# Reading the interface of a helical minibinder

The binder covers a mostly helical surface of a colicin D immunity protein domain-containing protein from Mycobacterium. Nonpolar and charged side chains mingle along this face, which ends in a loop. Every structure and binding outcome here is computed, not measured.

Target sequence: MTNDDVSRDRTAYLRQLALDSLNSYGGGFADLERVDRDLKSIIRSLNDVADPSWTSSLLRLWGQLEIIYALALDEERFRLSEEDEAYVQGVIAELRAKLRGYNLPPVRDTDEETR

The starting binder has 63 residues and meets the target with two helices: PPPPPSTLKEFVEEYQEILEDLEKHGGDDPELNEELERVLDDIDEFVDRYRRRRRRRRRRRRR

Here is the predicted structure of the unmutated complex.
């Protein structure tokens, strides 16, 4: 197993963890808190092993969730308004699309080339 | 020159201004992207502070 294989496997794992967190979002402050904190950790870990341009785009989308979450905490609002909920759902959809669209390096080239 | 941000709402305003500037430049300004990431770090410091305060209040309500 090469270093490139380890990075690809870790990226695929972290991507699936992020998708699982996003797919489980049912709405409301508690779910926003969970997803925000999950993605913070996952994206920081992705930054070590995945394409920097891609991880920066994920970070900017997470930042939009972070702002809604931070403002709710600051105002001691533990419910999301309908407007905030719609915004969060839109950002989550973009995050899912960005995560699903990431192309992992092809495994076939590694197998054929190294034999 | 504007004063440095010192509150959460000031950091959020700065984030939005940087994001608007990025759109004018097609989203490809590395210096603006770096600045955006720093502002996000500052916002997250407020989040961590608020989360610690919320945990302390939850422990105390049993008085």

Swaps are always in the binder, and the residues they touch are the target's. Each variant is built on, and compared with, the best design so far.

## The central helix face and its charged borders

The first variant changes leucine 8 to glutamate, tyrosine 15 to phenylalanine and valine 47 to alanine. Leu8 rests on the target's Ala70, Leu71 and Asp74; Tyr15 touches Ile67 and hydrogen-bonds to the Arg60 backbone; Val47 covers Tyr69, Ala70 and Leu73. Predicted binding is reduced. The binder shifts: Glu8 only grazes the target, Phe15 moves to Leu59, Trp62 and Gly63, and Ala47 to Ile67. Losing nonpolar bulk around Ala70 may unseat it.

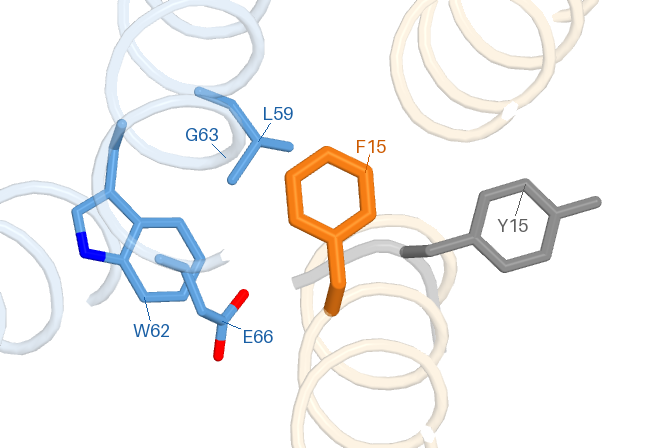
Tyrosine 15 to phenylalanine near target Leu59, Trp62 and Gly63, with the old binder laid onto the new pose (old side chain gray, new orange, target blue). These views use one predicted model apiece and draw its polar contacts as dashes; the description keeps to bonds found in a majority of the models.

Next come isoleucine 43 to phenylalanine, aspartate 44 to glutamate and tyrosine 50 to valine. In the second helix, Ile43 skims Glu66, Ile67 and Ala70, Asp44 forms salt bridges with Arg37 and Lys40, and Tyr50 contacts Leu73 and Asp74. The variant ranks far worse and cannot be placed reliably. Two larger side chains may crowd the interface.

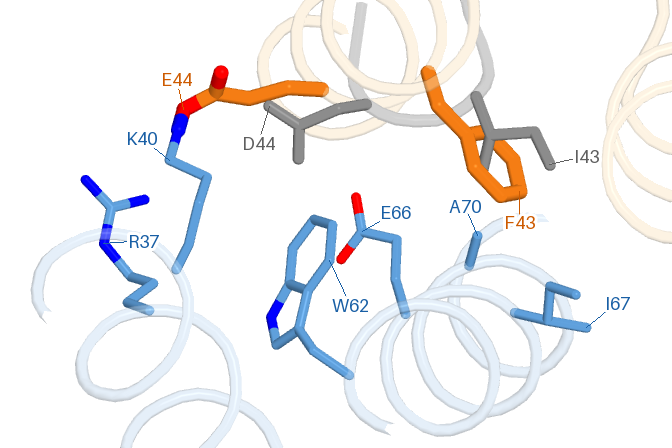
Aspartate 44 to glutamate and isoleucine 43 to phenylalanine, with target Arg37, Lys40, Glu66 and Ile67.

Leucine 8 to phenylalanine, beside target Leu71, is combined with tyrosine 50 to arginine and arginine 54 to isoleucine. Arg54 pairs with Glu33 and lies against Phe29 and Phe78. Predicted affinity decreases. Phe8 keeps the same neighbors, Arg50 pairs with Glu76, and Ile54 retains only Phe78. The contacts single out no cause.

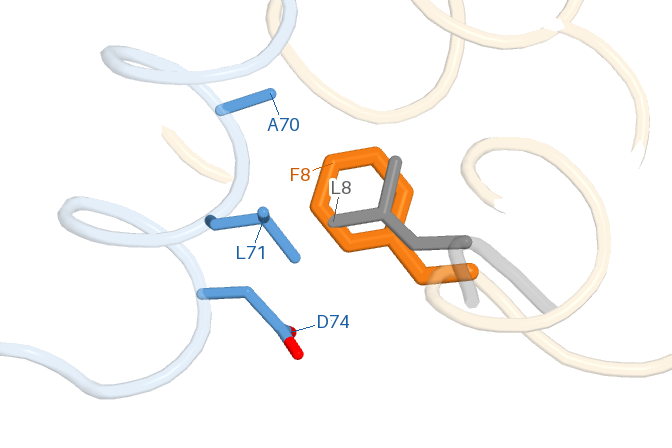
Leucine 8 to phenylalanine beside target Ala70, Leu71 and Asp74.

Another variant carries leucine 8 to lysine, isoleucine 43 to lysine and aspartate 48 to glutamine. The first two sit near target Ala70, while Asp48 pairs with Arg37 and Lys40. The set is predicted to destabilize the complex greatly, and its placement is uncertain. Burying two charges against nonpolar surface is probably costly.

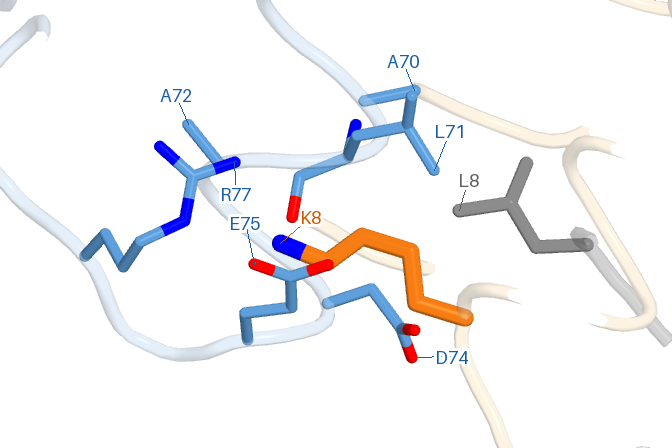
Leucine 8 to lysine near target Ala70, Leu71 and Asp74, with the variant laid onto the earlier pose.

Aspartate 44 to glutamate returns, with arginine 51 to aspartate and arginine 54 to glutamine. Both arginines pair with the target's Glu33, and Arg51 hydrogen-bonds to Tyr69. This variant ranks worse. Glu44 keeps the Lys40 bridge but loses Arg37, Gln54 has no lasting contact, and Asp51 sits near Glu33. Turning attraction into repulsion there plausibly contributes.

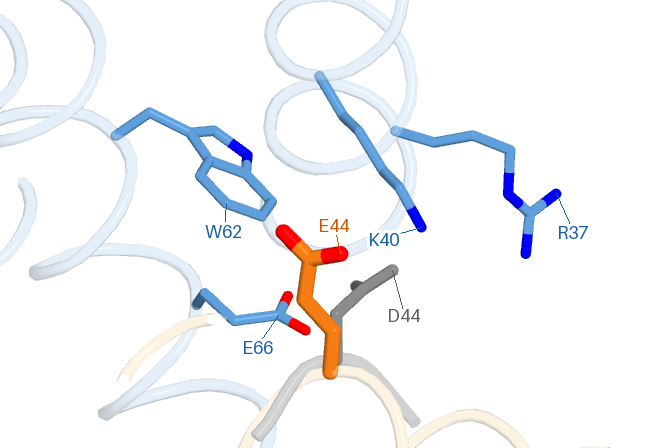
Aspartate 44 to glutamate among target Arg37, Lys40, Trp62 and Glu66.

Now take leucine 8 to glutamine, glutamate 37 to glycine and aspartate 48 to lysine. These positions meet the target's Leu71 patch, Leu59 and the Arg37–Lys40 pair, respectively. Predicted binding is sharply reduced, with no dependable arrangement. Glycine may loosen the helix, and Lys48 would face positive charges.

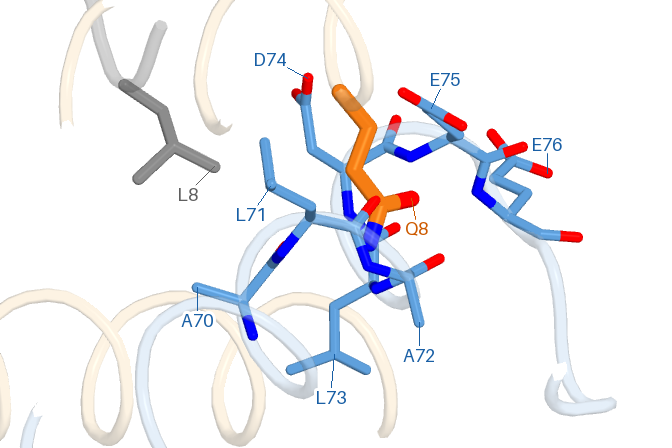
Leucine 8 to glutamine near target Ala70, Leu71 and Asp74, with the variant overlaid on the earlier pose.

## Around the target's Ile67, Asp74 and Arg60

Glutamine 16 to tyrosine and phenylalanine 46 to tryptophan alter one residue in each helix, neither in regular contact with the target. Predicted binding is improved, and both swaps are carried forward. Tyr16 reaches Ile67, while Trp46 covers Ala70, Leu73 and Asp74. The binder's Tyr15 loses its hydrogen bond, and Tyr50 trades its bond to Asp74 for one to the Leu73 backbone. The larger rings probably bury more nonpolar surface, though their contributions cannot be separated.

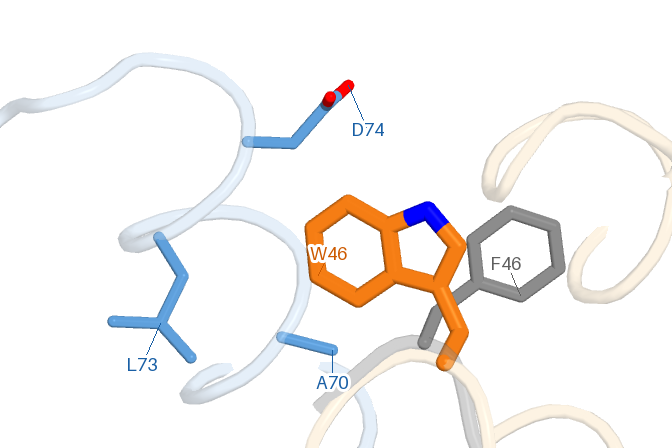
Phenylalanine 46 to tryptophan beside target Ala70, Leu73 and Asp74.

Lysine 9 to histidine and tyrosine 15 to phenylalanine follow. Lys9 brushes Asp74, and Tyr15 leans on Ile67. Predicted binding is essentially unchanged, so neither is kept. His9 remains peripheral, and Phe15 contacts Gly63, Gln64 and Ile67. The ring appears sufficient here without its hydroxyl.

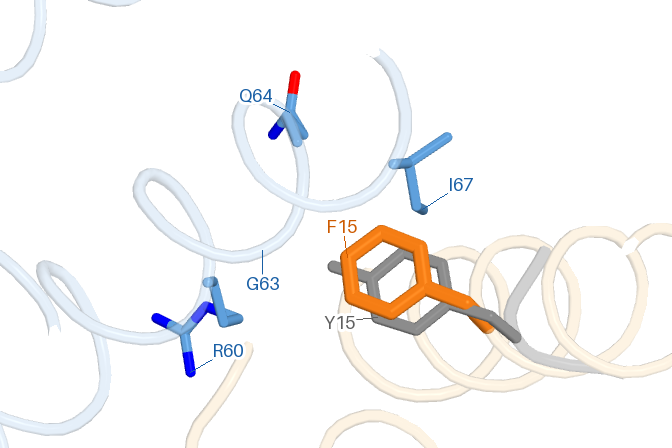
Tyrosine 15 to phenylalanine with target Arg60, Gly63, Gln64 and Ile67.

Consider leucine 8 to aspartate with aspartate 44 to tryptophan. Leu8 still sits on its patch, and Asp44 now pairs with the target's Arg37, Lys40 and Arg44. The swaps are predicted to weaken binding greatly, leaving no trustworthy model of the complex. Asp8 would bring negative charge near Asp74, and tryptophan cannot form salt bridges.

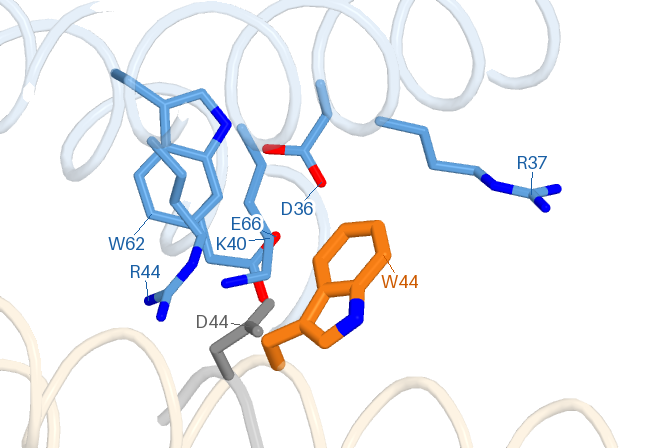
Aspartate 44 to tryptophan near target Arg37, Lys40, Arg44 and Trp62.

Proline 5 to serine, leucine 19 to asparagine and arginine 53 to tyrosine change residues with no consistent target partner. Predicted affinity increases, and all three are kept. Ser5 hydrogen-bonds to Asp74 and Asn19 to Arg60, while Tyr53 stays clear. The binder's Tyr15 regains its bond to the Arg60 backbone, although Asn33 loses its bond to that residue. Small polar groups seem to suit these charged edges.

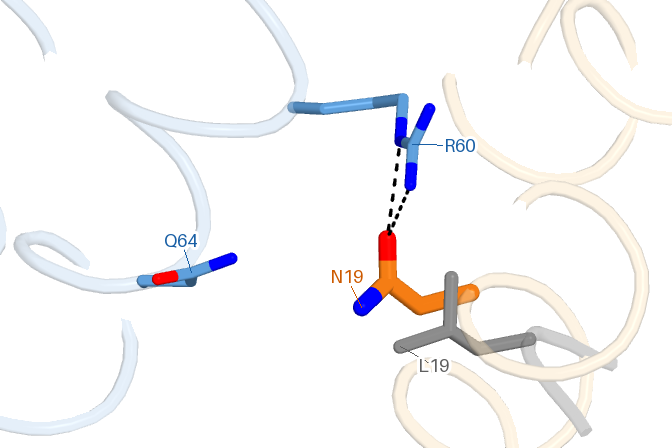
Leucine 19 to asparagine beside target Arg60 and Gln64.

The next swaps are tyrosine 15 to lysine, tyrosine 16 to phenylalanine and valine 47 to aspartate. Both tyrosines touch Ile67, and Val47 lies over Tyr69, Ala70 and Leu73. Predicted affinity decreases steeply, and the binder's position becomes unclear. Charges probably fit poorly at two sites of nonpolar contact.

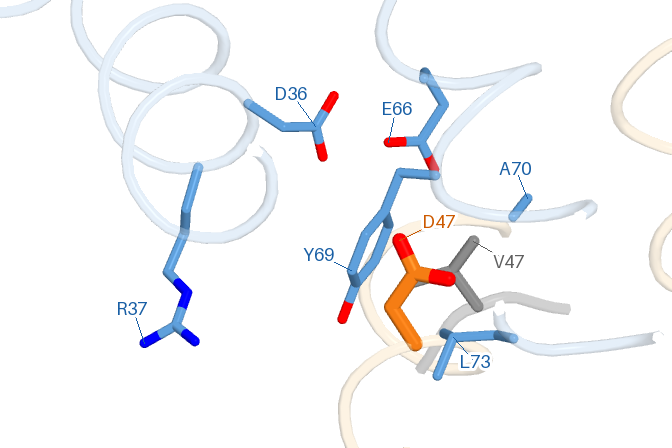
Valine 47 to aspartate near target Glu66, Tyr69, Ala70 and Leu73.

Leucine 8 to glutamate reappears with valine 12 to isoleucine and glutamate 23 to arginine. Leu8 covers the Leu71 patch, Val12 touches Ile67, and Glu23 grazes Arg60. The result ranks far worse. Glu8 hydrogen-bonds to the Leu71 backbone but approaches the negative Asp74; Ile12 adds Leu71, and Arg23 finds no partner. The binder's Tyr16 also leaves Ile67. Repulsion and disturbed packing are plausible causes.

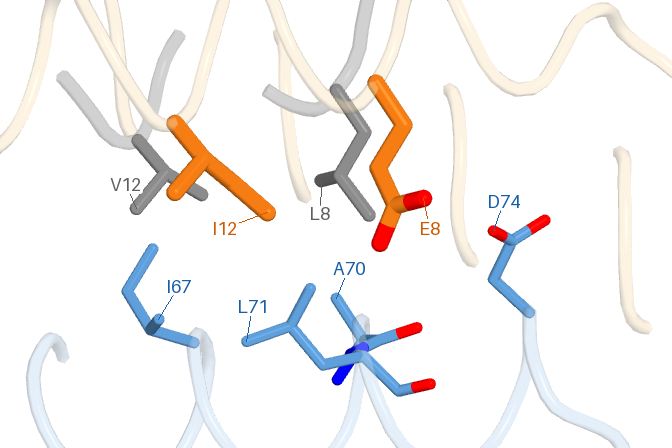
Leucine 8 to glutamate and valine 12 to isoleucine, with target Ile67, Ala70, Leu71 and Asp74.

## From the target's loop back along the helices

Aspartate 48 to serine, tyrosine 50 to glutamine and arginine 54 to leucine lie along the second helix. Asp48 pairs with Arg37, Tyr50 touches Leu73 and Phe78, and Arg54 contacts Glu33 and Phe78. Together they are predicted to strengthen binding, and this becomes the best design so far. Ser48 has no regular partner, Gln50 preserves the hydrogen bond to the Leu73 backbone, and Leu54 nestles against Glu76 and Phe78. The binder's Asp41 gains a bridge to target Arg44. That pairing and leucine's fit against the loop may outweigh the two lost salt bridges.

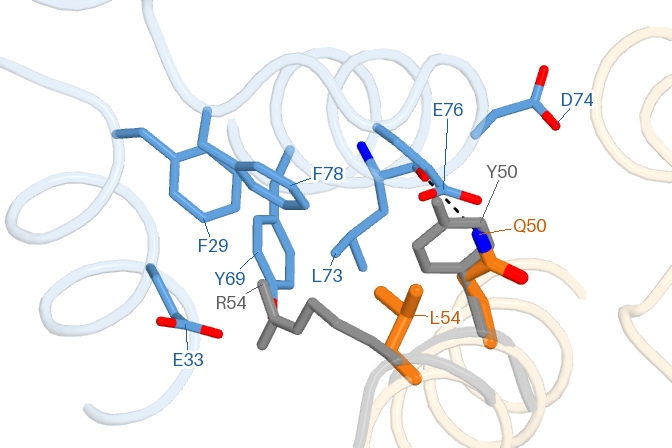
Arginine 54 to leucine and tyrosine 50 to glutamine, with target Glu33, Leu73, Glu76 and Phe78.

Tyrosine 16 to phenylalanine is then joined by leucine 40 to phenylalanine and tryptophan 46 to phenylalanine. Tyr16 touches Ile67; Leu40 sits on Leu59, Trp62 and Gly63; Trp46 covers Ala70 and Asp74. Predicted binding is greatly reduced. Phe16 loses Ile67 and Phe46 loses Ala70, while Phe40 adds Arg60. Thinner coverage of the central face is a likely cost.

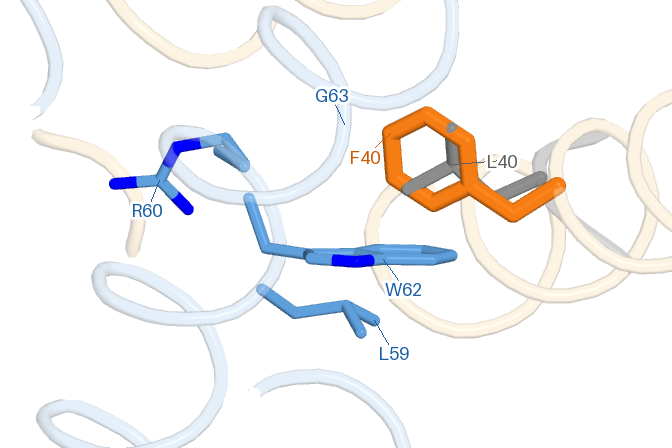
Leucine 40 to phenylalanine against target Leu59, Arg60, Trp62 and Gly63.

Leucine 8 to isoleucine, valine 47 to isoleucine and leucine 54 to valine keep their nonpolar character. The originals touch the Leu71 patch, Tyr69 and Ala70, and the loop, respectively. The variant ranks far worse. Ile8 loses Leu71, Val54 loses Glu76, and Ile47 spreads to Glu66 and Leu73. The binder's Gln50 also loses its hydrogen bond. Shape evidently may matter as much as hydrophobicity.

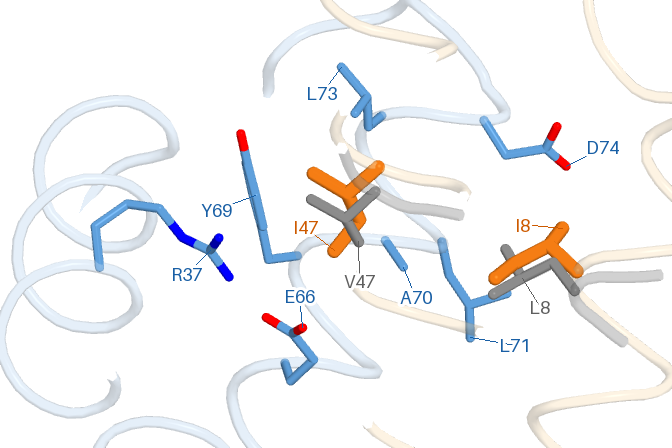
Valine 47 to isoleucine and leucine 8 to isoleucine, with target Tyr69, Ala70, Leu71 and Leu73.

Leucine 22 to aspartate, glutamate 37 to aspartate and aspartate 44 to histidine change residues contacting, in turn, Arg60, Leu59 and the Arg37–Lys40 pair. They are predicted to destabilize the complex substantially. Asp22 pairs with Arg60 and Asp37 with Arg44, while His44 hydrogen-bonds to Glu66 but forms neither original salt bridge. The new pairs apparently do not compensate.

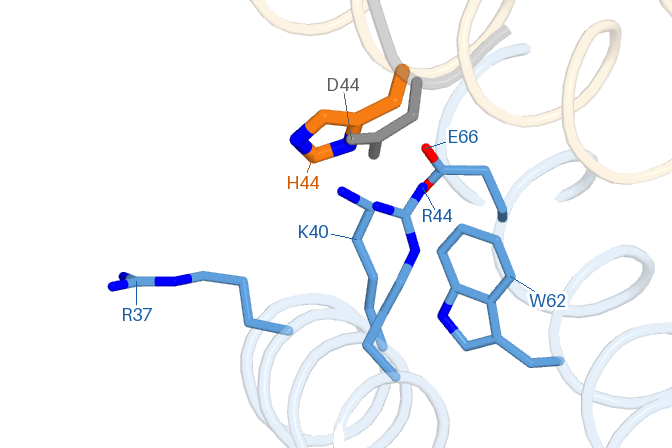
Aspartate 44 to histidine among target Arg37, Lys40, Trp62 and Glu66.

Valine 12 to isoleucine, at target Ile67, now accompanies leucine 22 to phenylalanine, at Arg60, and valine 47 to arginine, at Tyr69 and Ala70. Predicted affinity decreases sharply. Ile12 adds Leu71 and Phe22 adds Ser56. Arg47 pairs with Asp36 and Glu66 but leaves Ala70, and the binder's Asp44 loses Arg37. The long side chain may disrupt a snug site.

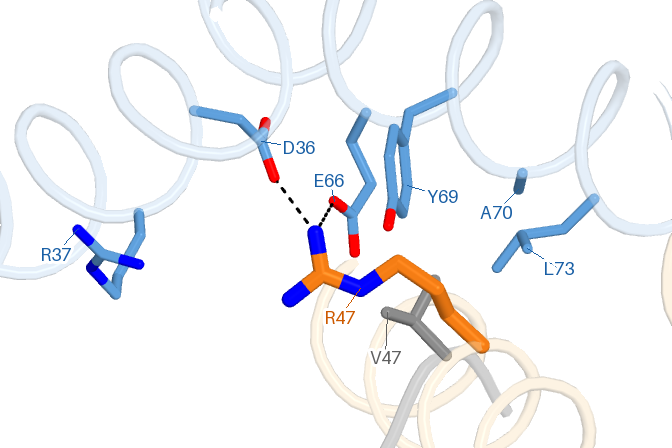
Valine 47 to arginine near target Asp36, Glu66, Tyr69 and Ala70.

Lysine 9 to histidine is paired with glutamate 14 to glutamine. Lys9 now forms a salt bridge with Asp74, while Glu14 has no target partner. The variant ranks about the same and is not kept. His9 only skims Leu71 and Asp74, and Gln14 remains out of contact, suggesting that this bridge adds little.

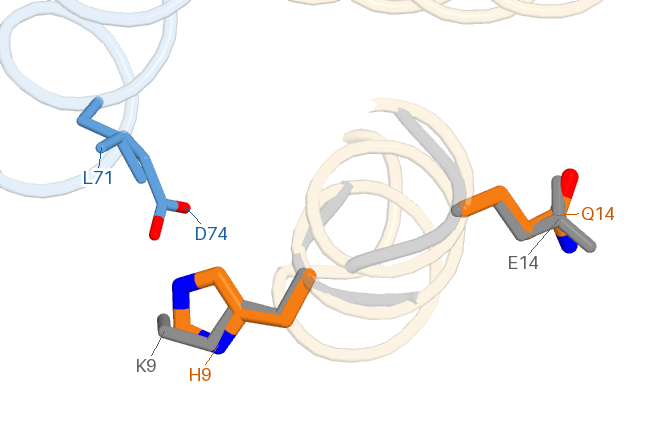
Lysine 9 to histidine and glutamate 14 to glutamine, with target Leu71 and Asp74.

## What this target wants

The overall best design carries Ser5, Tyr16, Asn19, Trp46, Ser48, Gln50, Tyr53 and Leu54. It ranks far better than the start, and its predicted interface is confident.

Final sequence: PPPPSSTLKEFVEEYYEINEDLEKHGGDDPELNEELERVLDDIDEWVSRQRRYLRRRRRRRRR

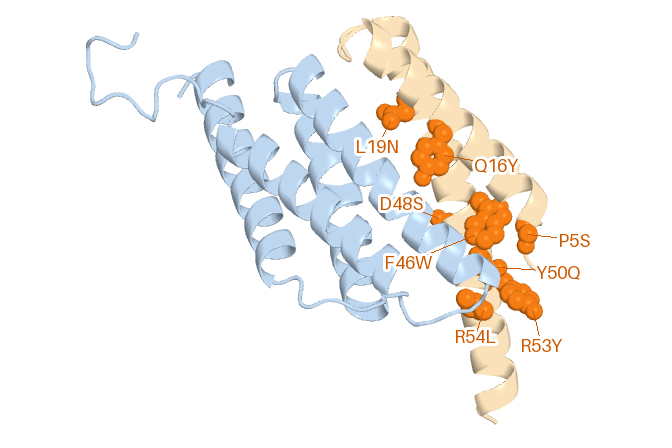
The final complex, with the target pale blue, the binder pale orange and side chains that differ from the start as orange spheres.

Because swaps come in groups, each preference is an inference. The predictions favor close nonpolar coverage of the target's Ile67, Ala70 and Leu71, with leucine at binder position 8, valine at 12 and 47, an aromatic ring at 15, tyrosine at 16 and tryptophan at 46. Leucine suits position 40, against target Trp62, and position 54, against Phe78.

Around this core, they favor the binder's Asp44 facing Arg37 and Lys40, its Arg51 facing Glu33, and neutral hydrogen-bonding side chains at 5, 19 and 50. Every variant altering binder position 8, 44 or 47 ranks worse, even when the chemistry is similar. The predictions argue against putting charges in the core, placing like charges together, or giving up close packing for extra salt bridges.